# Fitting a helical minibinder to GABA(A) receptor-associated protein

This site on GABA(A) receptor-associated protein, from birds of the Neognathae, poses a problem of mixed chemistry. Aromatic and aliphatic side chains lie close to lysines, arginines and an aspartate, so a binder has to cover nonpolar surface without stranding charged groups away from water. We follow a ranked series of variants of a 94-residue minibinder. All structures and binding outcomes here are predicted, and none is measured.

Target sequence: MKFLYKEEHPFEKRRCEGEKIRKKYPDRVPVIVEKAPKARIGDLDKKKYLVPSDLTVGQFYFLIRKRIHLRAEDALFFFVNNVIPPTSATMGQLYQEHHEEDFFLYIAYSDESVYGA

Starting binder: SLKKKRKLLKKIEKVAKKLVKKLKKALKKGASDDKVFDITKEYAKKFRKIIDDSGDDDALDMILNMVEKLAKEAGISKYTIKIVLAILTFFNYP

The predicted pose of the binder on its target:
């Protein structure tokens, strides 16, 4: 999956920052959230978020929906490594399984249930 | 300095007490997660100003610890505390 954050920030800087965040906040996980390619959905005004490890994916959906002002009927899908994560998983579980070598978890969001196109 | 930290902590405590009091009152009335979000977002803005004015890298941690402490003392559920802390971090982490 393609993320602007990686294009804007060199790997060594991302790794250094991600490692520092994990050391300072051991009960939280750093997450990069970006709109999927060609998605027709509201933009986020920032990419980097720090979330509690025990927050569920479903609870994170709620936060993102509120930040981009989605209505209840509007579709929202998350993608981690091109797969929709289960809503009952915690953000800590998702991080443990899918964090990259820079210590960040990368999540794309879309109005479509299929990543990109 | 230690004196600046004490002043910062007092400012944080004052705002955190107001947040917890408003949350407790709303929850007693059966507040939804949306209402909890709206209340917490209002106070996230107040905390943002404190963070910016202090320039202290520890300010967010101090806020989260204080809010958690006061919310637990007020008998707010573990579920609601988790959501409140998530919202505060969601809006105030740079």
């Amino acid at each position: 999956m393609k993320f602007l954050y990686k294009e804007e920030h060199p790997f060594e800087k991302r790794r250094c920052e991600g490692e520092k965040i994990r050391k300072k906040y051991p009960d939280r996980v750093p997450v990069i959230v970006e709109k999927a390619p060609k998605a027709r959905i509201g933009d986020l005004d920032k990419k980097k978020y720090l979330v509690p490890s025990d927050l569920t994916v479903g609870q994170f959906y709620f936060l993102i929906r509120k930040r981009i002002h989605l209505r209840a009927e509007d579709a929202l899908f998350f993608f981690v490594n091109n797969v929709i994560p289960p809503t009952s998983a915690t953000m800590g579980q998702l991080y443990q399984e899918h964090h990259e070598e820079d210590f960040f978890l990368y999540i794309a969001y879309s109005d479509e249930s299929v990543y990109g196109a | 300095s230690l004196k600046k930290k004490r002043k910062l902590l007092k400012k944080i405590e004052k705002v955190a007490k107001k947040l917890v009091k408003k949350l407790k009152k709303a929850l007693k009335k059966g507040a939804s997660d949306d209402k909890v979000f709206d209340i917490t977002k209002e106070y996230a803005k107040k905390f943002r100003k404190i963070i910016d004015d202090s320039g202290d890298d520890d300010a967010l941690d101090m806020i989260l610890n204080m809010v958690e402490k006061l919310a637990k003392e007020a008998g707010i559920s573990k579920y609601t505390i988790k959501i409140v802390l998530a919202i505060l971090t969601f809006f105030n982490y740079p």

Target residues are always labelled as such, and all others belong to the binder. At the start, binder helix 2 meets target F62, L63 and K66, helix 3 lies beside target Y25, and helix 4 and the closing loop run along the target strand that includes K48 to P52. Each design is made from the best one so far, called the reference, and compared with it. The starting binder is the first reference.

## 1. D57E

The D57E variant is predicted to bind the target about as well as the reference. The loop residue D57 makes a backbone hydrogen bond with target K24, whereas E57, with the same charge and an extra methylene, only grazes that lysine. The bond seems to contribute little, and the edit is not kept.

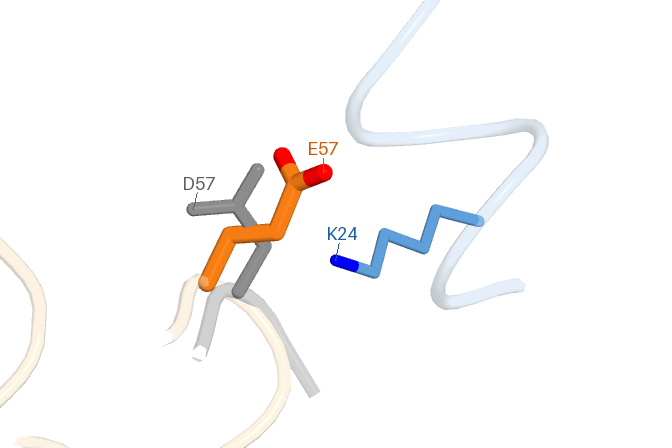
D57E beside target K24, with the old side chain in gray, the new one in orange and the target in blue. Here and below, any dashes link polar atoms that lie close in one sampled model; the description keeps to bonds found in a majority of the models.

## 2. F37R

Model output for F37R shows greatly impaired binding. F37, in helix 2, rests against target F62, L63 and K66, while the arginine variant cannot be placed reliably. A likely reason is that the edit removes a nonpolar ring and brings a positive charge close to a target lysine. F37 stays.

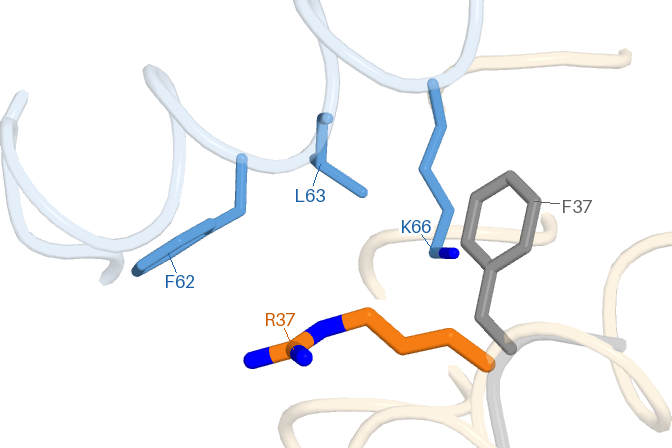
F37R with target F62, L63 and K66.

## 3. F37V+F90V

Carrying F37V+F90V, the modelled complex appears less stable than the reference. V37 still meets target F62 and K66 but no longer reaches target L63. In helix 4, V90 retains target Y49, F60 and L63, but gives up the packing of F90 against target I64 and R67, along with the backbone hydrogen bond to the latter. Valine is probably too short at one or both positions. Neither edit is kept.

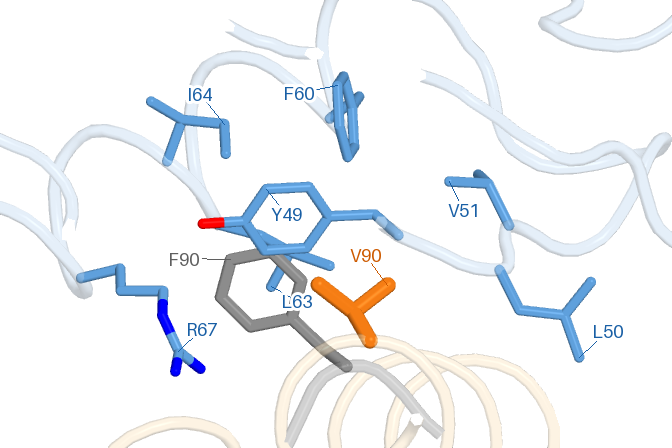
F90V among target Y49, F60, L63, I64 and R67.

## 4. F37R+L64Q

Predicted binding under F37R+L64Q is severely impaired. In the reference, F37 covers the patch around target F62, and L64 in helix 3 just brushes target R28. Neither new residue has a dependable placement. Because F37R alone causes a large loss, it is enough to explain this result, and we learn little about glutamine. Both edits are dropped.

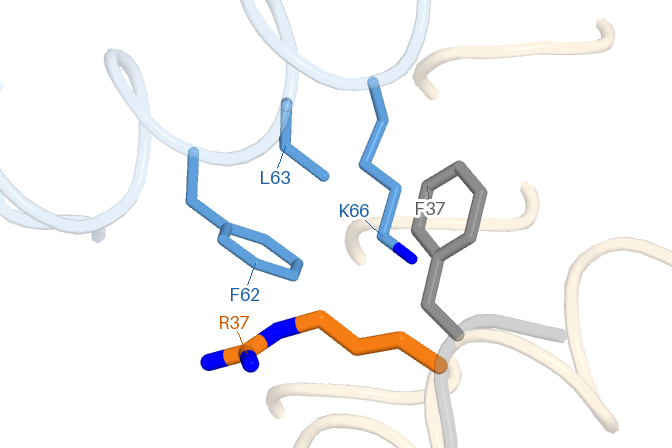
The F37R edit of this pair, beside target F62, L63 and K66.

## 5. D58I

Computationally, the binder carrying D58I binds comparably to the reference. D58, in helix 3, makes only a glancing contact with target K24, and I58 has no consistent partner on the target. The acid apparently does little in this background, and the reference is unchanged.

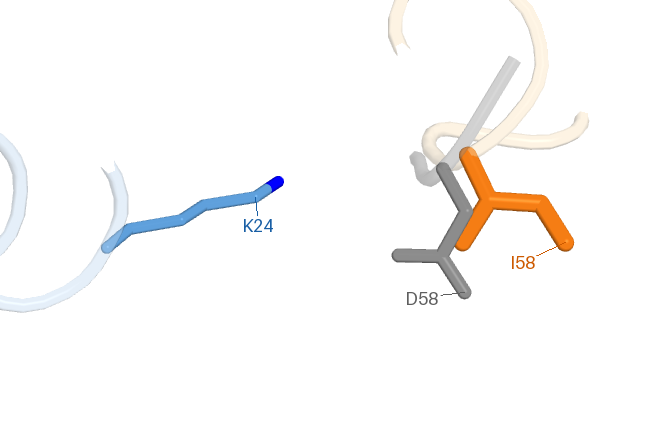
D58I near target K24.

## 6. L64D+Y93E

The L64D+Y93E variant is expected to bind less avidly than the reference. D64 gains a salt bridge with target R28. In the closing loop, E93 keeps the backbone hydrogen bond to target K46 and the contact with target L50, but loses the tyrosine's packing against target I21 and K48. K82 also loses its hydrogen bond to the backbone of target D54. Removing the ring plausibly costs more than the new ion pair repays, though the edits are not separated. Neither is kept.

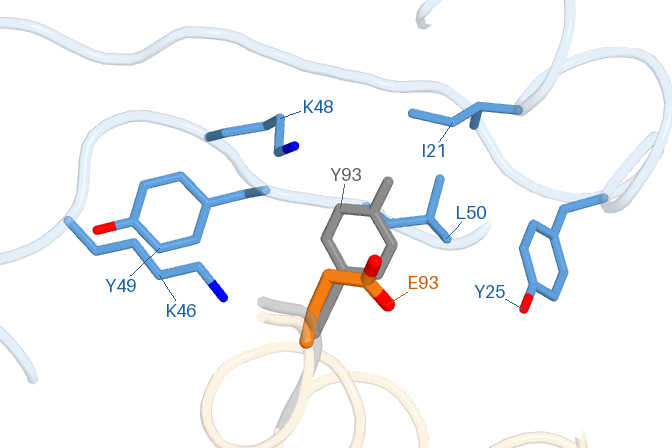
Y93E with target I21, K46, K48 and L50.

## 7. D33P+L64P

Model output for D33P+L64P shows essentially unaltered binding. P33, in helix 2, leans on target F62 as D33 does, and P64 remains at the fringe of target R28. Proline often disrupts helices because it lacks a backbone NH, yet no net penalty shows here. The reference stands.

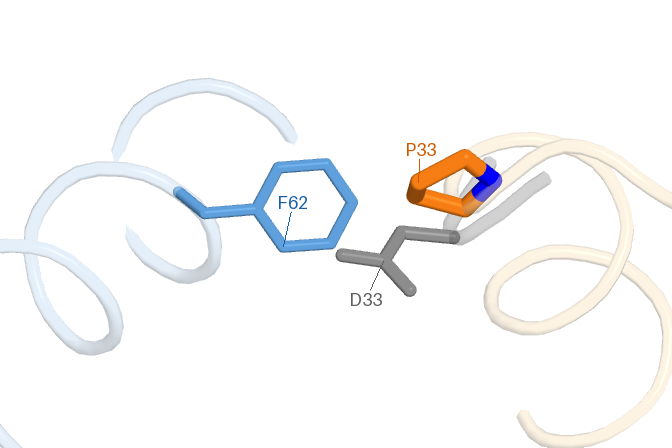
D33P next to target F62.

## 8. Y93F

With Y93F, the predicted complex appears more stable than the reference. F93 preserves the tyrosine's contacts with target I21, K48 and L50 and its backbone hydrogen bond to target K46, and adds packing against target Y49. The only chemical change is removal of a hydroxyl, which may let the ring settle more closely in this background. This design becomes the reference.

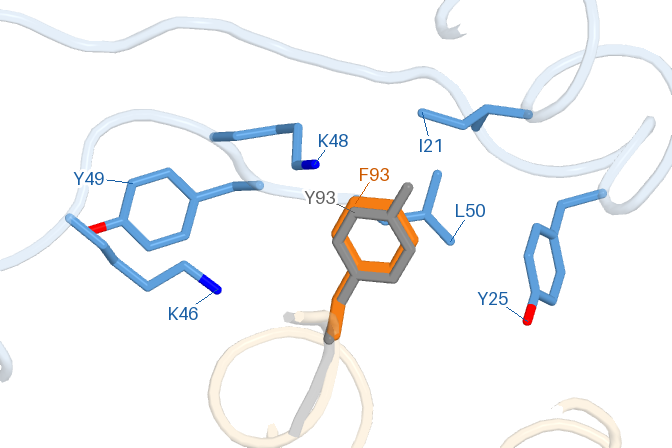
Y93F among target I21, K46, K48, Y49 and L50.

## 9. D61A+K82N

Under D61A+K82N, computed binding is greatly improved. In the current reference D61, in helix 3, scarcely reaches target Y25, whereas A61 sits against it. In helix 4, N82 gives up the lysine's hydrogen bond to the backbone of target D54, but stays against that residue and also meets target P52 and L55.

Other contacts shift too. L64 now packs against target Y25 and R28, and E68 forms a salt bridge with target R28, while A86 leaves target P52 and F91 leaves target R67. Smaller, neutral side chains may let helix 3 approach more closely, although neither edit can be credited alone. Both join Y93F in the reference.

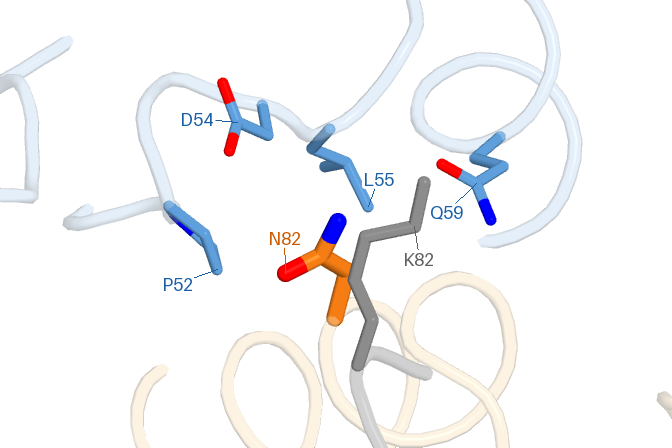
K82N with target P52, D54, L55 and Q59.

## 10. A61T+F90W

In the computation, the binder carrying A61T+F90W binds less favorably than the reference. T61 hydrogen-bonds to target Y25, but L64 loses that tyrosine and D58 loses a salt bridge it has acquired with target K24. W90 keeps target Y49, I64 and R67, loses target F60 and L63, and moves its backbone hydrogen bond from target R67 to target K46. N82 gains a hydrogen bond to the backbone of target D54.

The indole may be too bulky to sit where phenylalanine does, and the new polar bonds seem not to repay the lost contacts. Both edits are discarded.

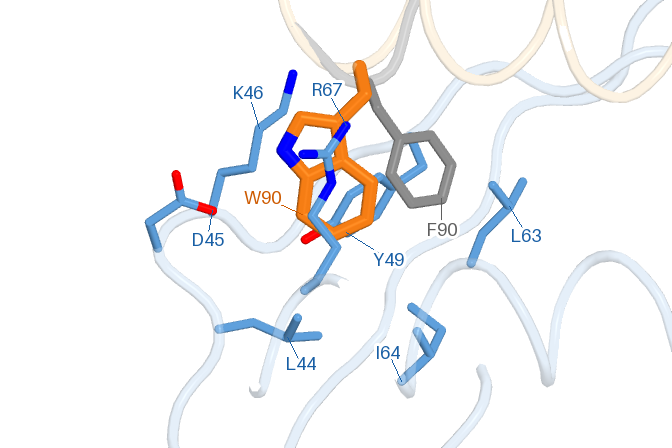
F90W among target K46, Y49, L63, I64 and R67.

## 11. D34E+T89F

The D34E+T89F variant is predicted to bind far less avidly than the reference. E34, in helix 2, keeps the salt bridge to target K66 and adds packing there. In helix 4, F89 still touches target L50 but lacks the threonine's hydrogen bond to its backbone. The ring extends to target Y25 and R28, and L64 loses both. Crowding of helix 3 is a plausible cause, though D34E may share the cost. Neither edit is kept.

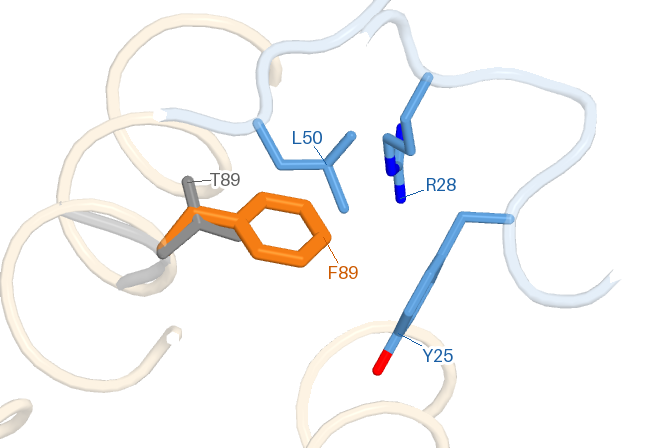
T89F beside target Y25, R28 and L50.

## 12. T89A+F90M

Model output for T89A+F90M shows improved binding. A89 stays against target L50 without the threonine's hydrogen bond. M90 holds target Y49, L63 and R67, including the backbone hydrogen bond to the arginine, but lacks the ring's contacts with target F60 and I64.

These contacts do not explain the gain. Alanine favors helices and methionine is flexible, so the pair might fit with less strain. The result also suggests that the missing hydrogen bond is not the main trouble in design 11. Both edits enter the reference.

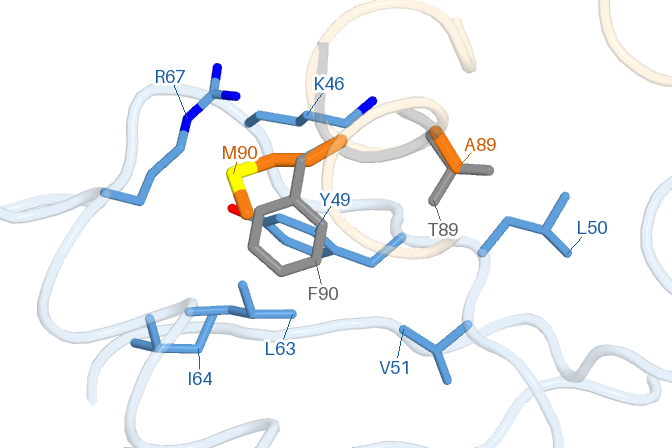
T89A and F90M with target Y49, L50, L63, I64 and R67.

## 13. A86G

Carrying A86G, the computed complex appears about as stable as the reference. The methyl group of A86, in helix 4, rests on target L55, while glycine only skims target P52 and L63. F37 also loses target L63, and N82 loses target P52. These losses carry no evident cost, but with no gain, A86 stays.

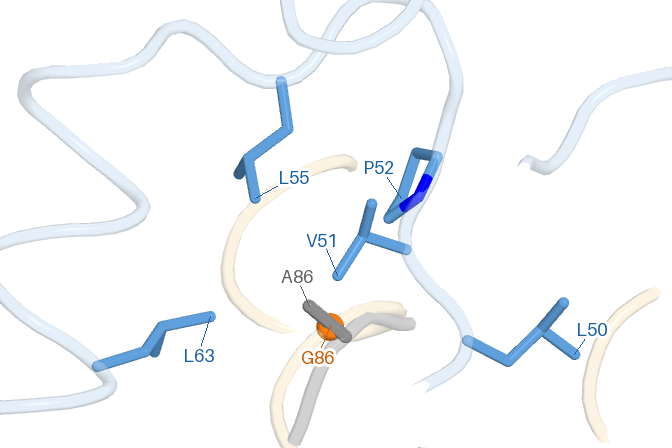
A86G near target P52, L55 and L63.

## 14. L64E

Predicted binding under L64E is preserved. E64 exchanges the leucine's packing against target Y25 and R28 for a salt bridge with that arginine, apparently an even trade. Tolerance of an acid here points toward Y93E as the liability in design 6, although both the acid and the background differ. The reference keeps L64.

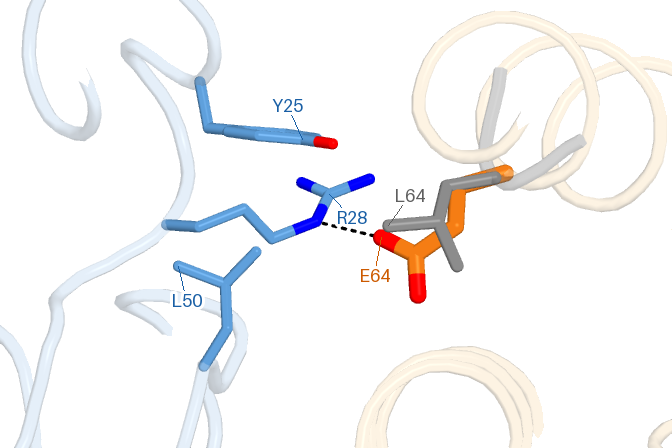
L64E with target Y25, R28 and L50.

## 15. I83L+F93Y

Computationally, the binder carrying I83L+F93Y binds on a par with the reference. In helix 4, L83 keeps the isoleucine's contact with target L63 and adds target F62. Y93 loses target Y49 while retaining the other contacts of F93, and P94 loses its backbone hydrogen bond to target K48. The edits may offset each other, or the hydroxyl may matter less than in design 8. Neither is adopted.

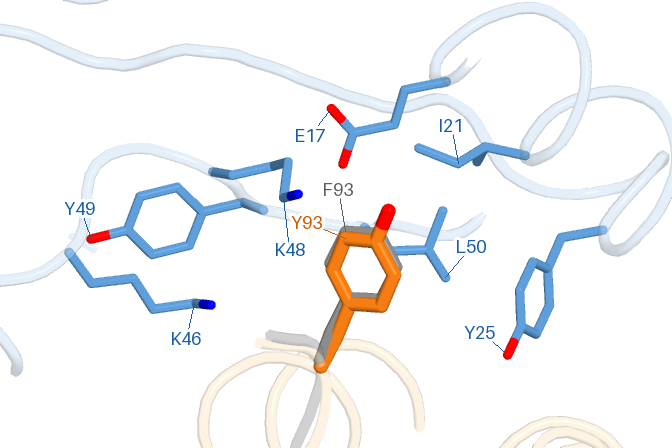
F93Y among target I21, K46, K48, Y49 and L50.

## 16. Y79N+I83L

The Y79N+I83L variant is expected to bind about as well as the reference. N79, in helix 4, retains the backbone hydrogen bond to target Q59 but loses the ring's packing against it. L83 again reaches target F62 as well as target L63, and again the pair brings no net benefit. The reference is unchanged.

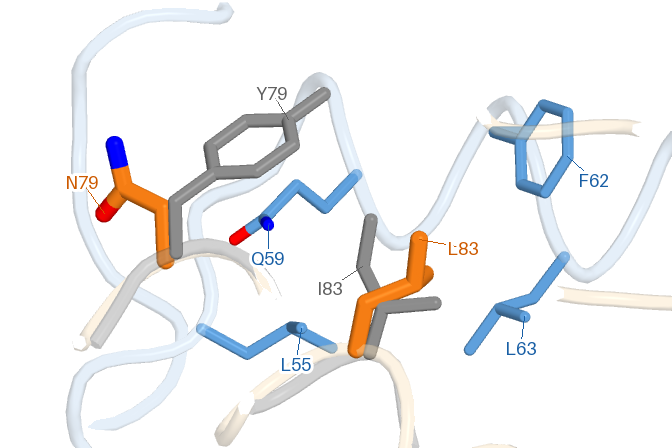
Y79N and I83L beside target L55, Q59, F62 and L63.

## 17. P94Q

Model output for P94Q indicates much the same binding. At the binder's C terminus, glutamine makes the backbone hydrogen bond to target K48 just as proline does. Such a bond need not depend on the side chain, which may explain the tolerance. P94 stays.

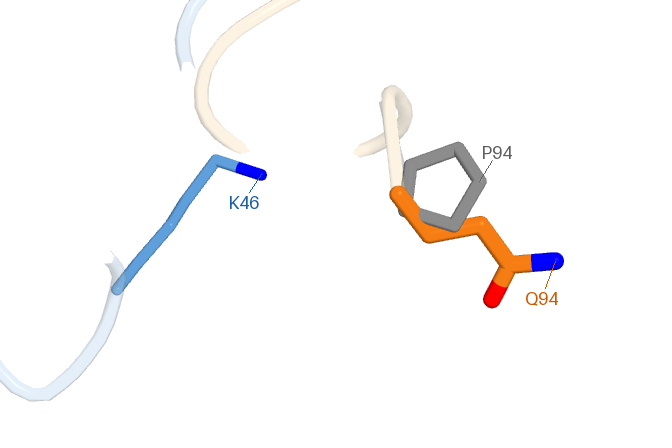
P94Q near target K46.

## 18. L60V+P94D

With L60V+P94D, the modelled complex appears about as stable as the reference. Position 60, in helix 3, is only marginally in contact with target Y25 with either side chain. D94 maintains the backbone hydrogen bond to target K48, and F93 gains contact with target Y25. The added negative charge brings no evident advantage despite the nearby target lysines, and neither edit is kept.

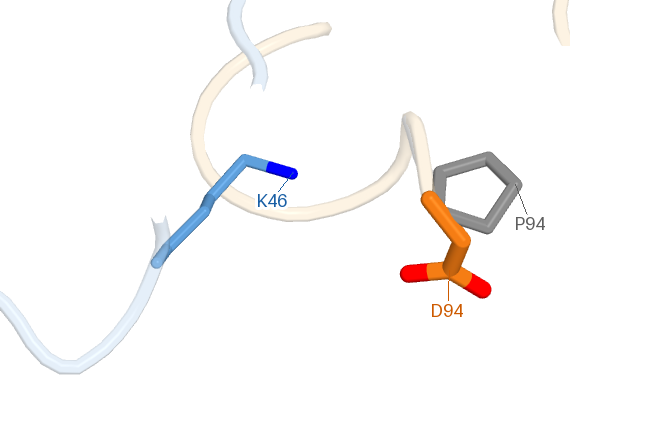
P94D near target K46.

## 19. D33V+L85W

Under D33V+L85W, computed binding is preserved. V33 meets target F62, as aspartate and proline do. In helix 4, L85 touches target P52, while W85 also spreads over target Y25, R28, L50 and V51. Meanwhile L64 loses target Y25 and R28, and N82 loses target L55. The indole may largely take over surface that the binder already covers. Neither edit is carried forward.

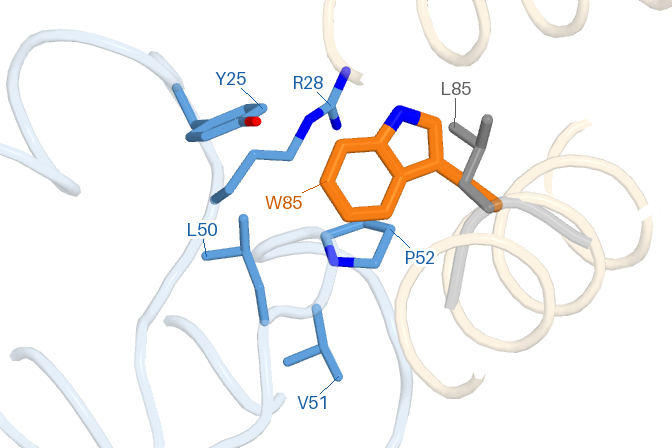
L85W with target Y25, R28, L50, V51 and P52.

## What this target wants from a binder

The best of the series is design 12, which carries D61A+K82N+T89A+F90M+Y93F. It is predicted to bind far better than the start, and its interface is modelled with confidence.

Its sequence: SLKKKRKLLKKIEKVAKKLVKKLKKALKKGASDDKVFDITKEYAKKFRKIIDDSGDDDALAMILNMVEKLAKEAGISKYTINIVLAILAMFNFP

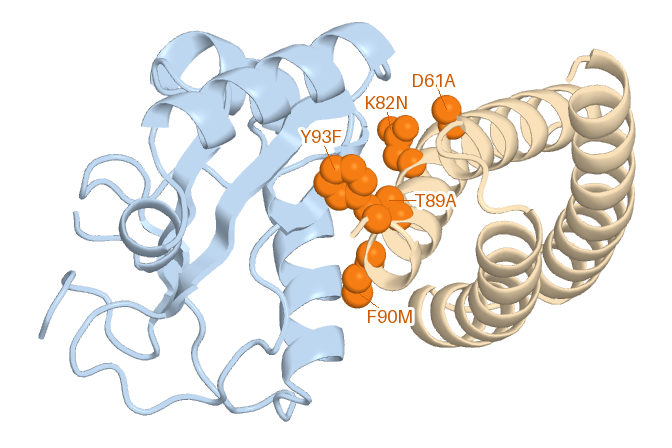
The whole final complex, with the target in pale blue, the binder in pale orange and the side chains that differ from the start as orange spheres.

The predictions favor nonpolar anchors of suitable size: phenylalanine at 37 against target F62, L63 and K66, methionine at 90 against target Y49, L63 and R67, and an aromatic ring at 93, preferably phenylalanine, against target I21 and K48 to L50. Around them they favor compact, neutral residues, with alanine at 61 and 89 and asparagine at 82. The support for 61 and 82, and for 89 and 90, comes from paired edits.

Charge complementarity completes the favored interface. D34, D58 and E68 pair with target K66, K24 and R28 respectively, and K78 pairs with target D54, though the worth of each bridge is not established. Positions 33, 57, 58, 60, 64, 79, 83, 85, 86 and 94 each accept at least one substitution with little predicted change.

The predictions most clearly disfavor arginine at 37. They also disfavor the paired designs that put valine at 37 and 90, threonine at 61 with tryptophan at 90, phenylalanine at 89, or glutamate at 93. Extra bulk brings no predicted gain where it displaces a neighbor's contacts, so judge each edit by its effect on the whole interface.